Side-chain recognition between a minibinder and endonuclease V

The target, endonuclease V: MTRINLVDPTELSRQHLVAEYRELPRIFALVRAAQSKGLRPSDLKAPTAYVLGRGHMLFFYDKCMFLLRRQQSLIREMRSRGYNPNFAYPNDLITGLDQHWLGDYEPTDAALAINRARIKERTK

The starting 66-residue minibinder: QNFSAADYALMSREAQELGKTGSREEFRARAAEFRRIMRELGSSFFTDEDIDDIIDDAEELLFGDQ

Backbone model:
Amino acid sequence: MTRINLVDPTELSRQHLVAEYRELPRIFALVRAAQSKGLRPSDLKAPTAYVLGRGHMLFFYDKCMFLLRRQQSLIREMRSRGYNPNFAYPNDLITGLDQHWLGDYEPTDAALAINRARIKERTK
Amino acid sequence: QNFSAADYALMSREAQELGKTGSREEFRARAAEFRRIMRELGSSFFTDEDIDDIIDDAEELLFGDQ
Repeated sequence: MTRINLVDPTELSRQHLVAEYRELPRIFALVRAAQSKGLRPSDLKAPTAYVLGRGHMLFFYDKCMFLLRRQQSLIREMRSRGYNPNFAYPNDLITGLDQHWLGDYEPTDAALAINRARIKERTK
Repeated sequence: QNFSAADYALMSREAQELGKTGSREEFRARAAEFRRIMRELGSSFFTDEDIDDIIDDAEELLFGDQ
């Protein structure tokens, strides 16, 4: 299962970079399903911190501005590497989402350490 | 392996329809339609495994605590 990374995309292998780029749009779709049901962030059993296991994706559902910036940075890095991703409409990812999904997020040093350790383990 | 504006619009619209279901039984019926639509009208960007993962995540989100 692909995880959302926190480190700068320059630190990612091709495989990890492409996998995350594919994963992020699915999160926005699931947020839309939650919104359609009438759920709010307070209705979710989301973790309070970045985790790799159960709740990994739920942690991000109310951080859609972070996810949008993340997708933009993944695309920029893919273009810098010459992969030519065809994703020309990143702002549409948030179109129609209620404000309470559009939060931001600043990774802590602890969260970055968890993510770097996961990346190092998977690079072997 | 393009992920087009049309692919995103289709995925988003169909995910919203999953969210409108009122029971796990109704969800599973709608999820079968979601799978058919994504396979027939979606691009090859999503694998069958990707589609199944989205459905599983949505079911847990909407009707979890089993």

The site centers on a helical stretch of the target, where nonpolar Pro25, Phe28, Ala29, Leu30, Ala33 and Ala34 lie among basic Arg22, Arg26, Arg32 and Lys37. The binder meets it mainly with its first and third helices. All structures and binding effects here come from computational prediction, not laboratory measurement. Each mutant is built on and compared with the template, the best design so far. Mutated positions belong to the binder, and the residues they contact belong to the target.

The predicted outcome of Gly19 to Phe, in the first helix, is improved binding. Glycine offers only a backbone hydrogen bond to Lys37, whereas the ring packs against Ala33, Ala34 and Leu39. Covering this nonpolar patch probably accounts for the gain, although the pose also shifts. This mutant becomes the template.

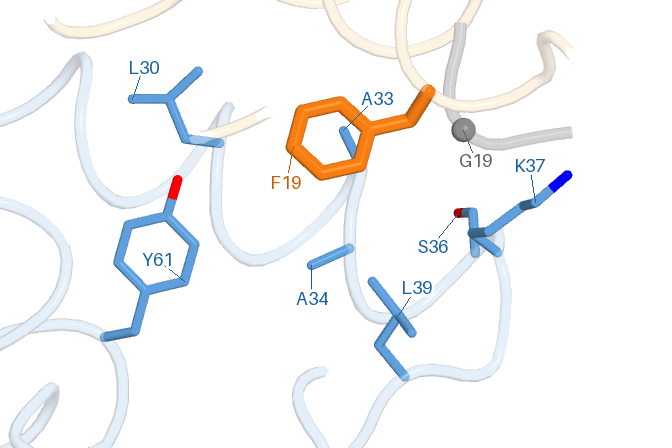
Gly19 to Phe beside target Ala33, Ala34 and Leu39, with the old side chain gray, the new one orange and target residues blue. These views use one predicted model apiece and draw its polar contacts as dashes; only those that persist from model to model count as bonds in the text.

For the mutant combining Lys20 to Val, Ser43 to Met, Glu49 to Asp and Asp50 to Glu, the modelled interface is far weaker. No reliable pose emerges. In the template, Ser43 hydrogen-bonds to Glu23 and Asp50 pairs with Arg3, so disturbed polar contacts may contribute.

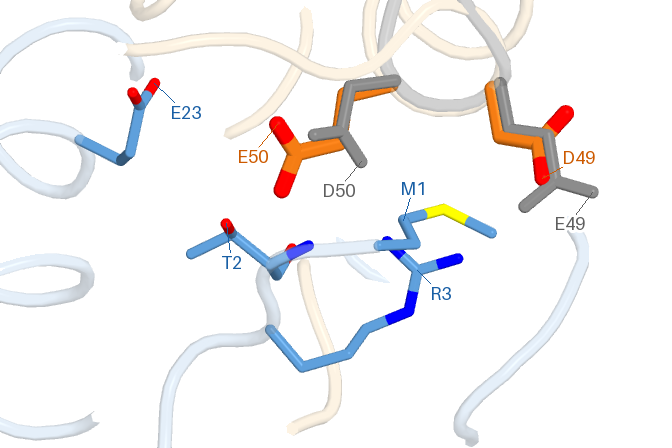
Asp50 to Glu and Glu49 to Asp, overlaid on the template's pose near target Met1, Arg3 and Glu23.

With Gln16 to Tyr, Thr47 to Phe, Asp56 to Tyr and Leu61 to Phe applied, binding is expected to fall sharply. The placement becomes uncertain. Bulky rings may fit poorly where Gln16 meets Ala33 and Leu61 meets Leu39 and Leu44.

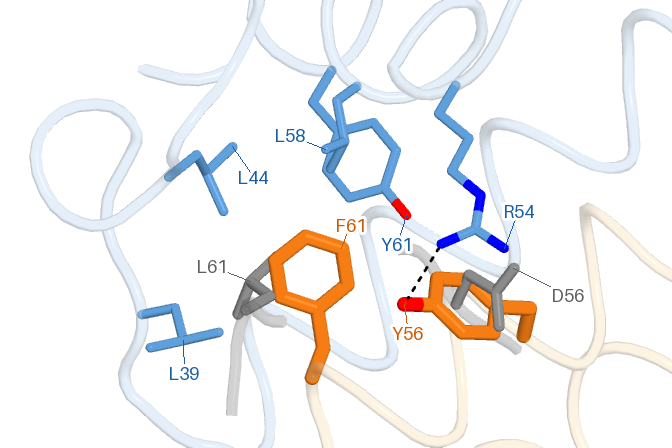
Leu61 to Phe and Asp56 to Tyr near target Leu39, Leu44 and Arg54.

The computed outcome of Gln1 to Ser with Ser23 to Thr is a large loss. Both loop positions make little or no target contact, before or after. Backbone hydrogen bonds to Asn86 and Lys37 disappear elsewhere, but the local contacts do not explain the result.

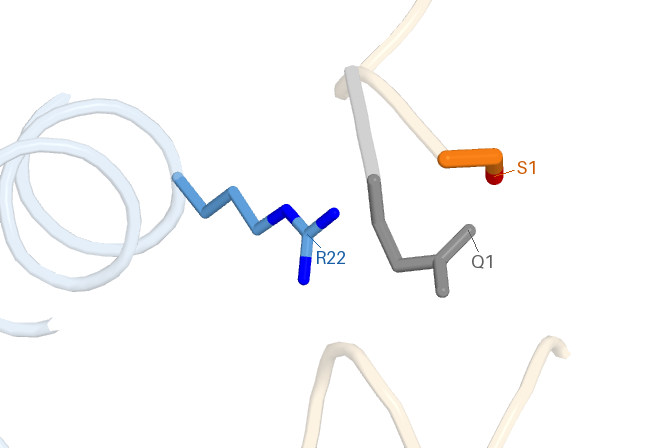
Gln1 to Ser near target Arg22.

For the mutant carrying Tyr8 to Phe, Met11 to Leu, Gly22 to Asp and Leu61 to Val, predicted binding is better. Phe8, lacking the hydroxyl, keeps Ala29 and trades Pro25 for Phe28 and Leu93. Leu11 keeps Arg26 and trades Leu30 for Ala29. In a loop, Asp22 forms a salt bridge with Lys37, which glycine only grazed, and in the third helix Val61 keeps Leu44 while exchanging Leu39 for Leu58. Nonpolar fit and charge pairing may both help, and all four mutations enter the template.

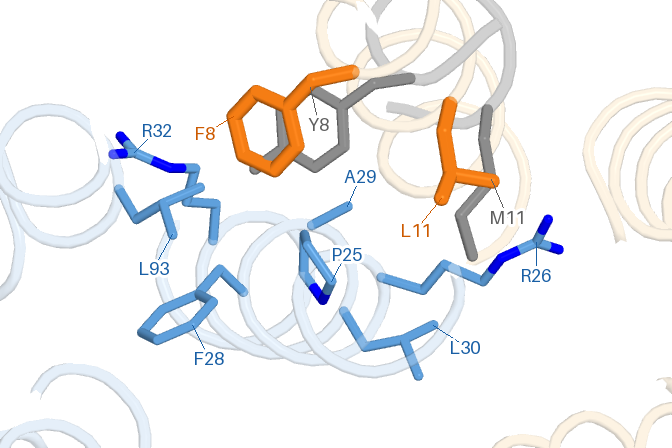
Tyr8 to Phe and Met11 to Leu near target Arg26, Phe28, Ala29 and Leu93.

With Phe8 to Asp and Gly42 to Trp applied, modelled binding is greatly reduced. Asp8 pairs with Arg26 but abandons Phe28, Ala29 and Leu93. Trp42 packs against Arg26, while the backbone hydrogen bonds from binder Met38 and Leu41 to the target are lost. The new contacts seem a poor exchange for these bonds and the ring's packing.

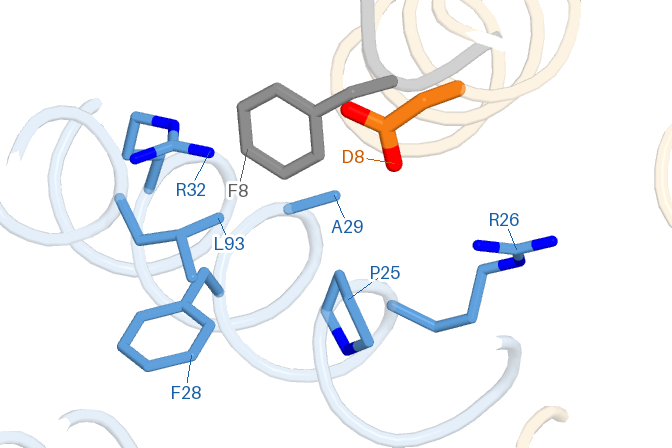
Phe8 to Asp near target Arg26, Phe28, Ala29 and Leu93.

The predicted outcome of Phe3 to Val, Phe19 to Val, Asp50 to Ile and Val61 to Ala is a severe loss. The binder finds no dependable position. Smaller side chains probably cover less of the surfaces held by Phe3 (Pro25, Phe87), Phe19 (Ala33, Ala34, Leu39) and Val61 (Leu44, Leu58).

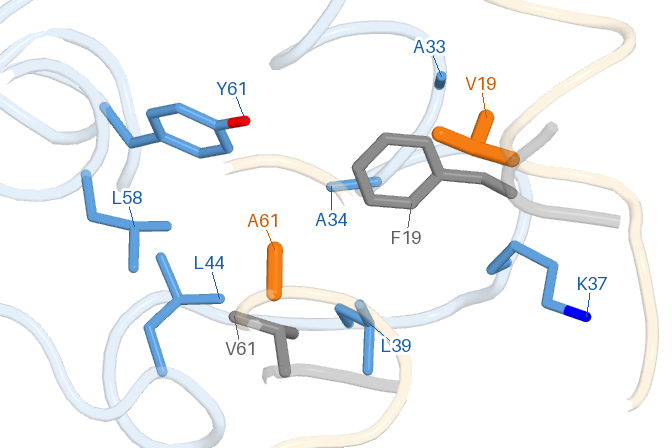
Phe19 to Val and Val61 to Ala near target Ala33, Ala34, Leu44 and Leu58.

For the mutant with Ala15 to Leu and Asp53 to Glu, the computed interface binds better. In the first helix, leucine packs against Ala29 and Leu30, which alanine scarcely reaches. In the third, residue 53 leaves Gly53 and Arg54 for a salt bridge with Arg26, despite the like charge of nearby Glu23. The pose shifts, bringing binder Phe19 onto Leu30 and off Leu39. Either longer side chain could drive the gain, and both join the template.

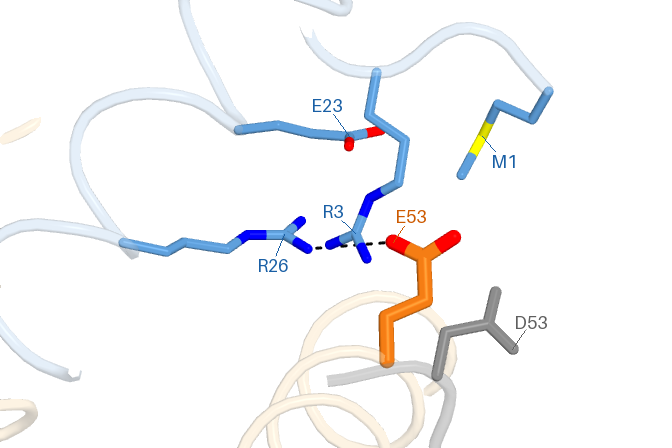
Asp53 to Glu near target Glu23 and Arg26, with the old binder overlaid on the new pose.

With Leu11 to Met and Glu60 to Asp applied, predicted binding drops steeply. Methionine touches Arg26 and Ala29 just as leucine does. The shorter Asp60 pairs with Arg54 but gives up the glutamate's hydrogen bond to the Gly55 backbone and its packing on Leu58. Reach may matter here as well as charge, though neither mutation is tested alone.

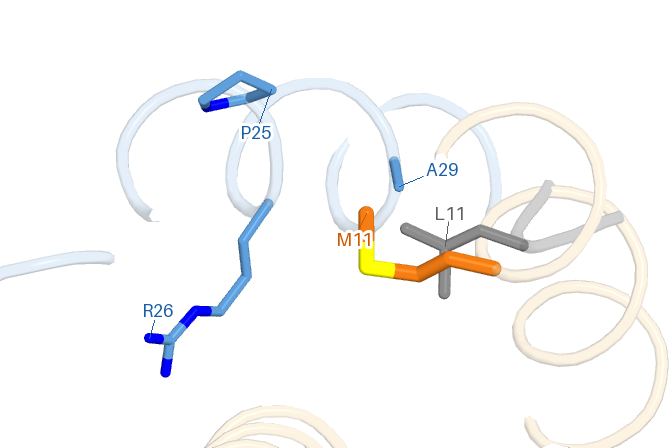
Leu11 to Met near target Pro25, Arg26 and Ala29.

The modelled outcome of Phe45 to Trp with Glu60 to Lys is a loss. Tryptophan preserves the loop's packing and backbone hydrogen bond with Arg22. Lys60 has no lasting target contact, perhaps because a positive charge is unwelcome near Arg54. Binder Asp57 also loses Arg3 and Leu30.

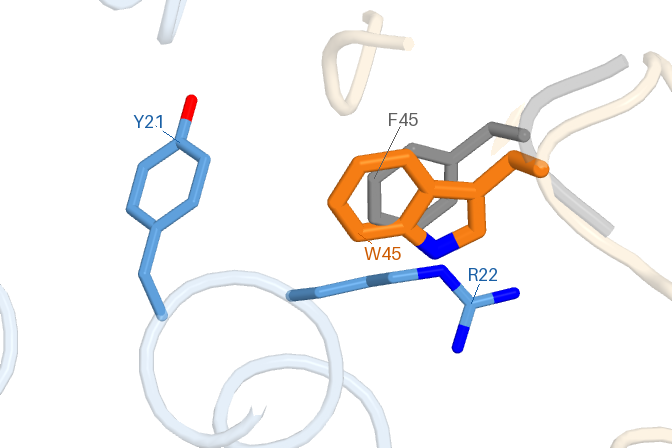
Phe45 to Trp beside target Tyr21 and Arg22.

For the mutant combining Gln16 to Met, Asp22 to Ala, Ala58 to Leu and Asp65 to Thr, binding is expected to be much worse. No convincing pose remains. Removing the carboxylates that pair Asp22 with Lys37 and Asp65 with Arg54 is a plausible cause.

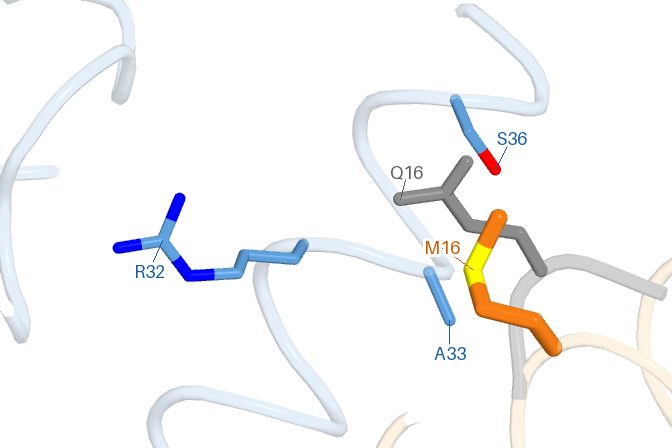
Gln16 to Met near target Arg32, Ala33 and Ser36.

With Gln16 to Asn, Phe19 to Asn, Phe45 to Val and Asp50 to Asn applied, computed binding is greatly reduced. The pose is unresolved. A small amide is probably a poor substitute both for the ring over Leu30, Ala33 and Ala34 and for the charge with which Asp50 now engages Arg22 and Arg26.

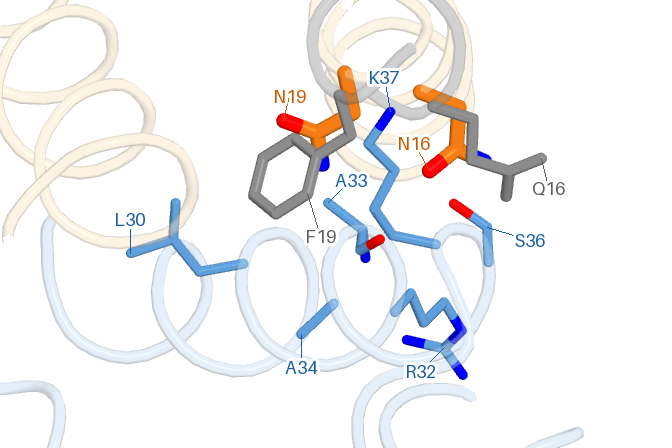
Phe19 to Asn and Gln16 to Asn near target Leu30, Ala33, Ala34 and Ser36.

The predicted outcome of Lys20 to Arg, Thr47 to Met, Glu53 to Leu and Glu60 to Tyr is weaker binding. Positions 20 and 47 remain peripheral. Leu53 trades the Arg26 salt bridge for packing on Met1, while Tyr60 lies against Arg54 and Leu58 without the Gly55 hydrogen bond. Binder Asp57 again loses Arg3. The added packing apparently fails to replace these polar contacts.

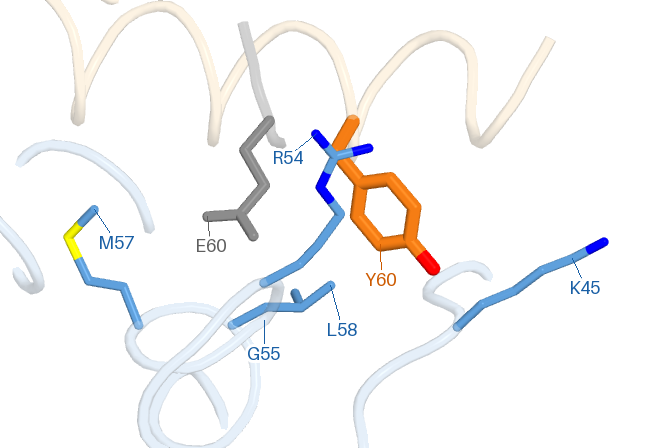
Glu60 to Tyr near target Arg54, Gly55 and Leu58.

For the mutant carrying Ser4 to Lys, Leu15 to Arg, Thr21 to Ser and Asp50 to Glu, modelled binding is far worse. Its placement is unreliable. Arginine would bring charge onto nonpolar Ala29 and Leu30, and a longer acid at position 50 may misalign with Arg22 and Arg26.

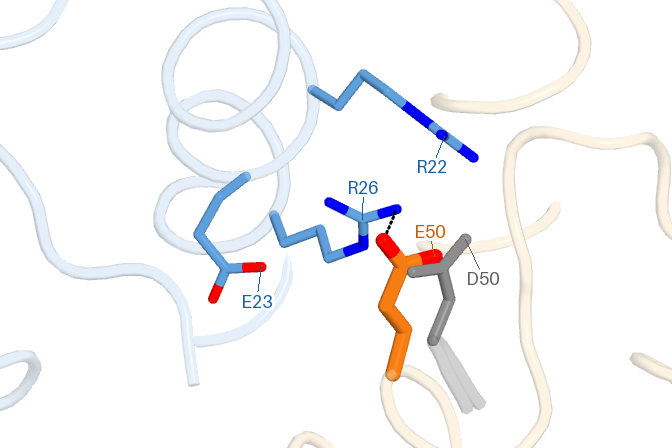
Asp50 to Glu near target Arg22, Glu23 and Arg26.

With Ala5 to Tyr, Leu11 to Trp, Gln16 to Asn and Phe19 to Gln applied, predicted binding falls sharply. No settled pose is found. Tryptophan may crowd Arg26 and Ala29, while glutamine puts a polar group on the patch that Phe19 covers.

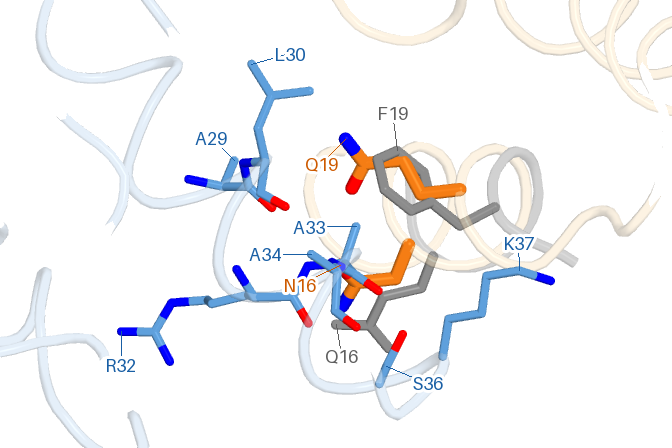
Phe19 to Gln and Gln16 to Asn, overlaid on the template's pose near target Leu30, Ala33, Ala34 and Ser36.

The computed outcome of Asp57 to Ile, in the third helix, is a large loss. Isoleucine keeps the contact with Leu30 and adds Met57, but cannot form the salt bridge with Arg3. Binder Asp50 also comes close to the like-charged Glu23. The aspartate's charge therefore seems worth more than the extra packing.

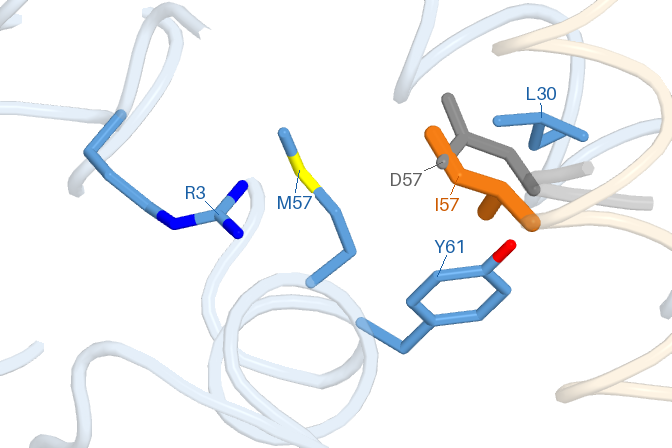
Asp57 to Ile near target Arg3, Leu30 and Met57.

The best design is the template completed by Ala15 to Leu and Asp53 to Glu. It is predicted to bind far better than the starting binder, with a confidently modelled interface.

Its sequence: QNFSAADFALLSRELQELFKTDSREEFRARAAEFRRIMRELGSSFFTDEDIDEIIDDAEEVLFGDQ

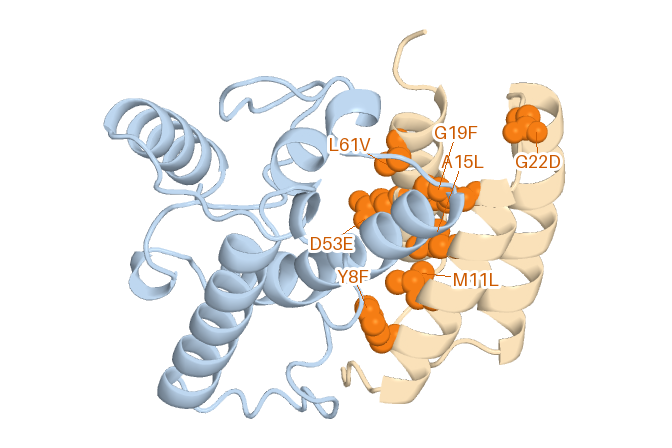
The final complex, with the target pale blue, the binder pale orange and side chains that differ from the start as orange spheres.

The predictions favor a nonpolar face on the binder's first helix: Phe8 against target Phe28, Ala29 and Leu93, leucines at 11 and 15 around Ala29, and Phe19 over Leu30, Ala33 and Ala34. In the binder's loops, Phe3 covers Pro25 and Phe87, and Phe45 rests on Arg22. Around this face they favor acids matched to the target's basic residues: Asp22 for Lys37, Asp50 for Arg22 and Arg26, Glu53 for Arg26, Asp57 for Arg3 and Asp65 for Arg54, with Glu60 reaching the Gly55 backbone. The evidence is most direct for Phe19 and Asp57, the only positions changed alone. The predictions argue against shrinking the aromatic side chains, placing polar or charged groups on the nonpolar face, and trading the paired acids for greasier residues.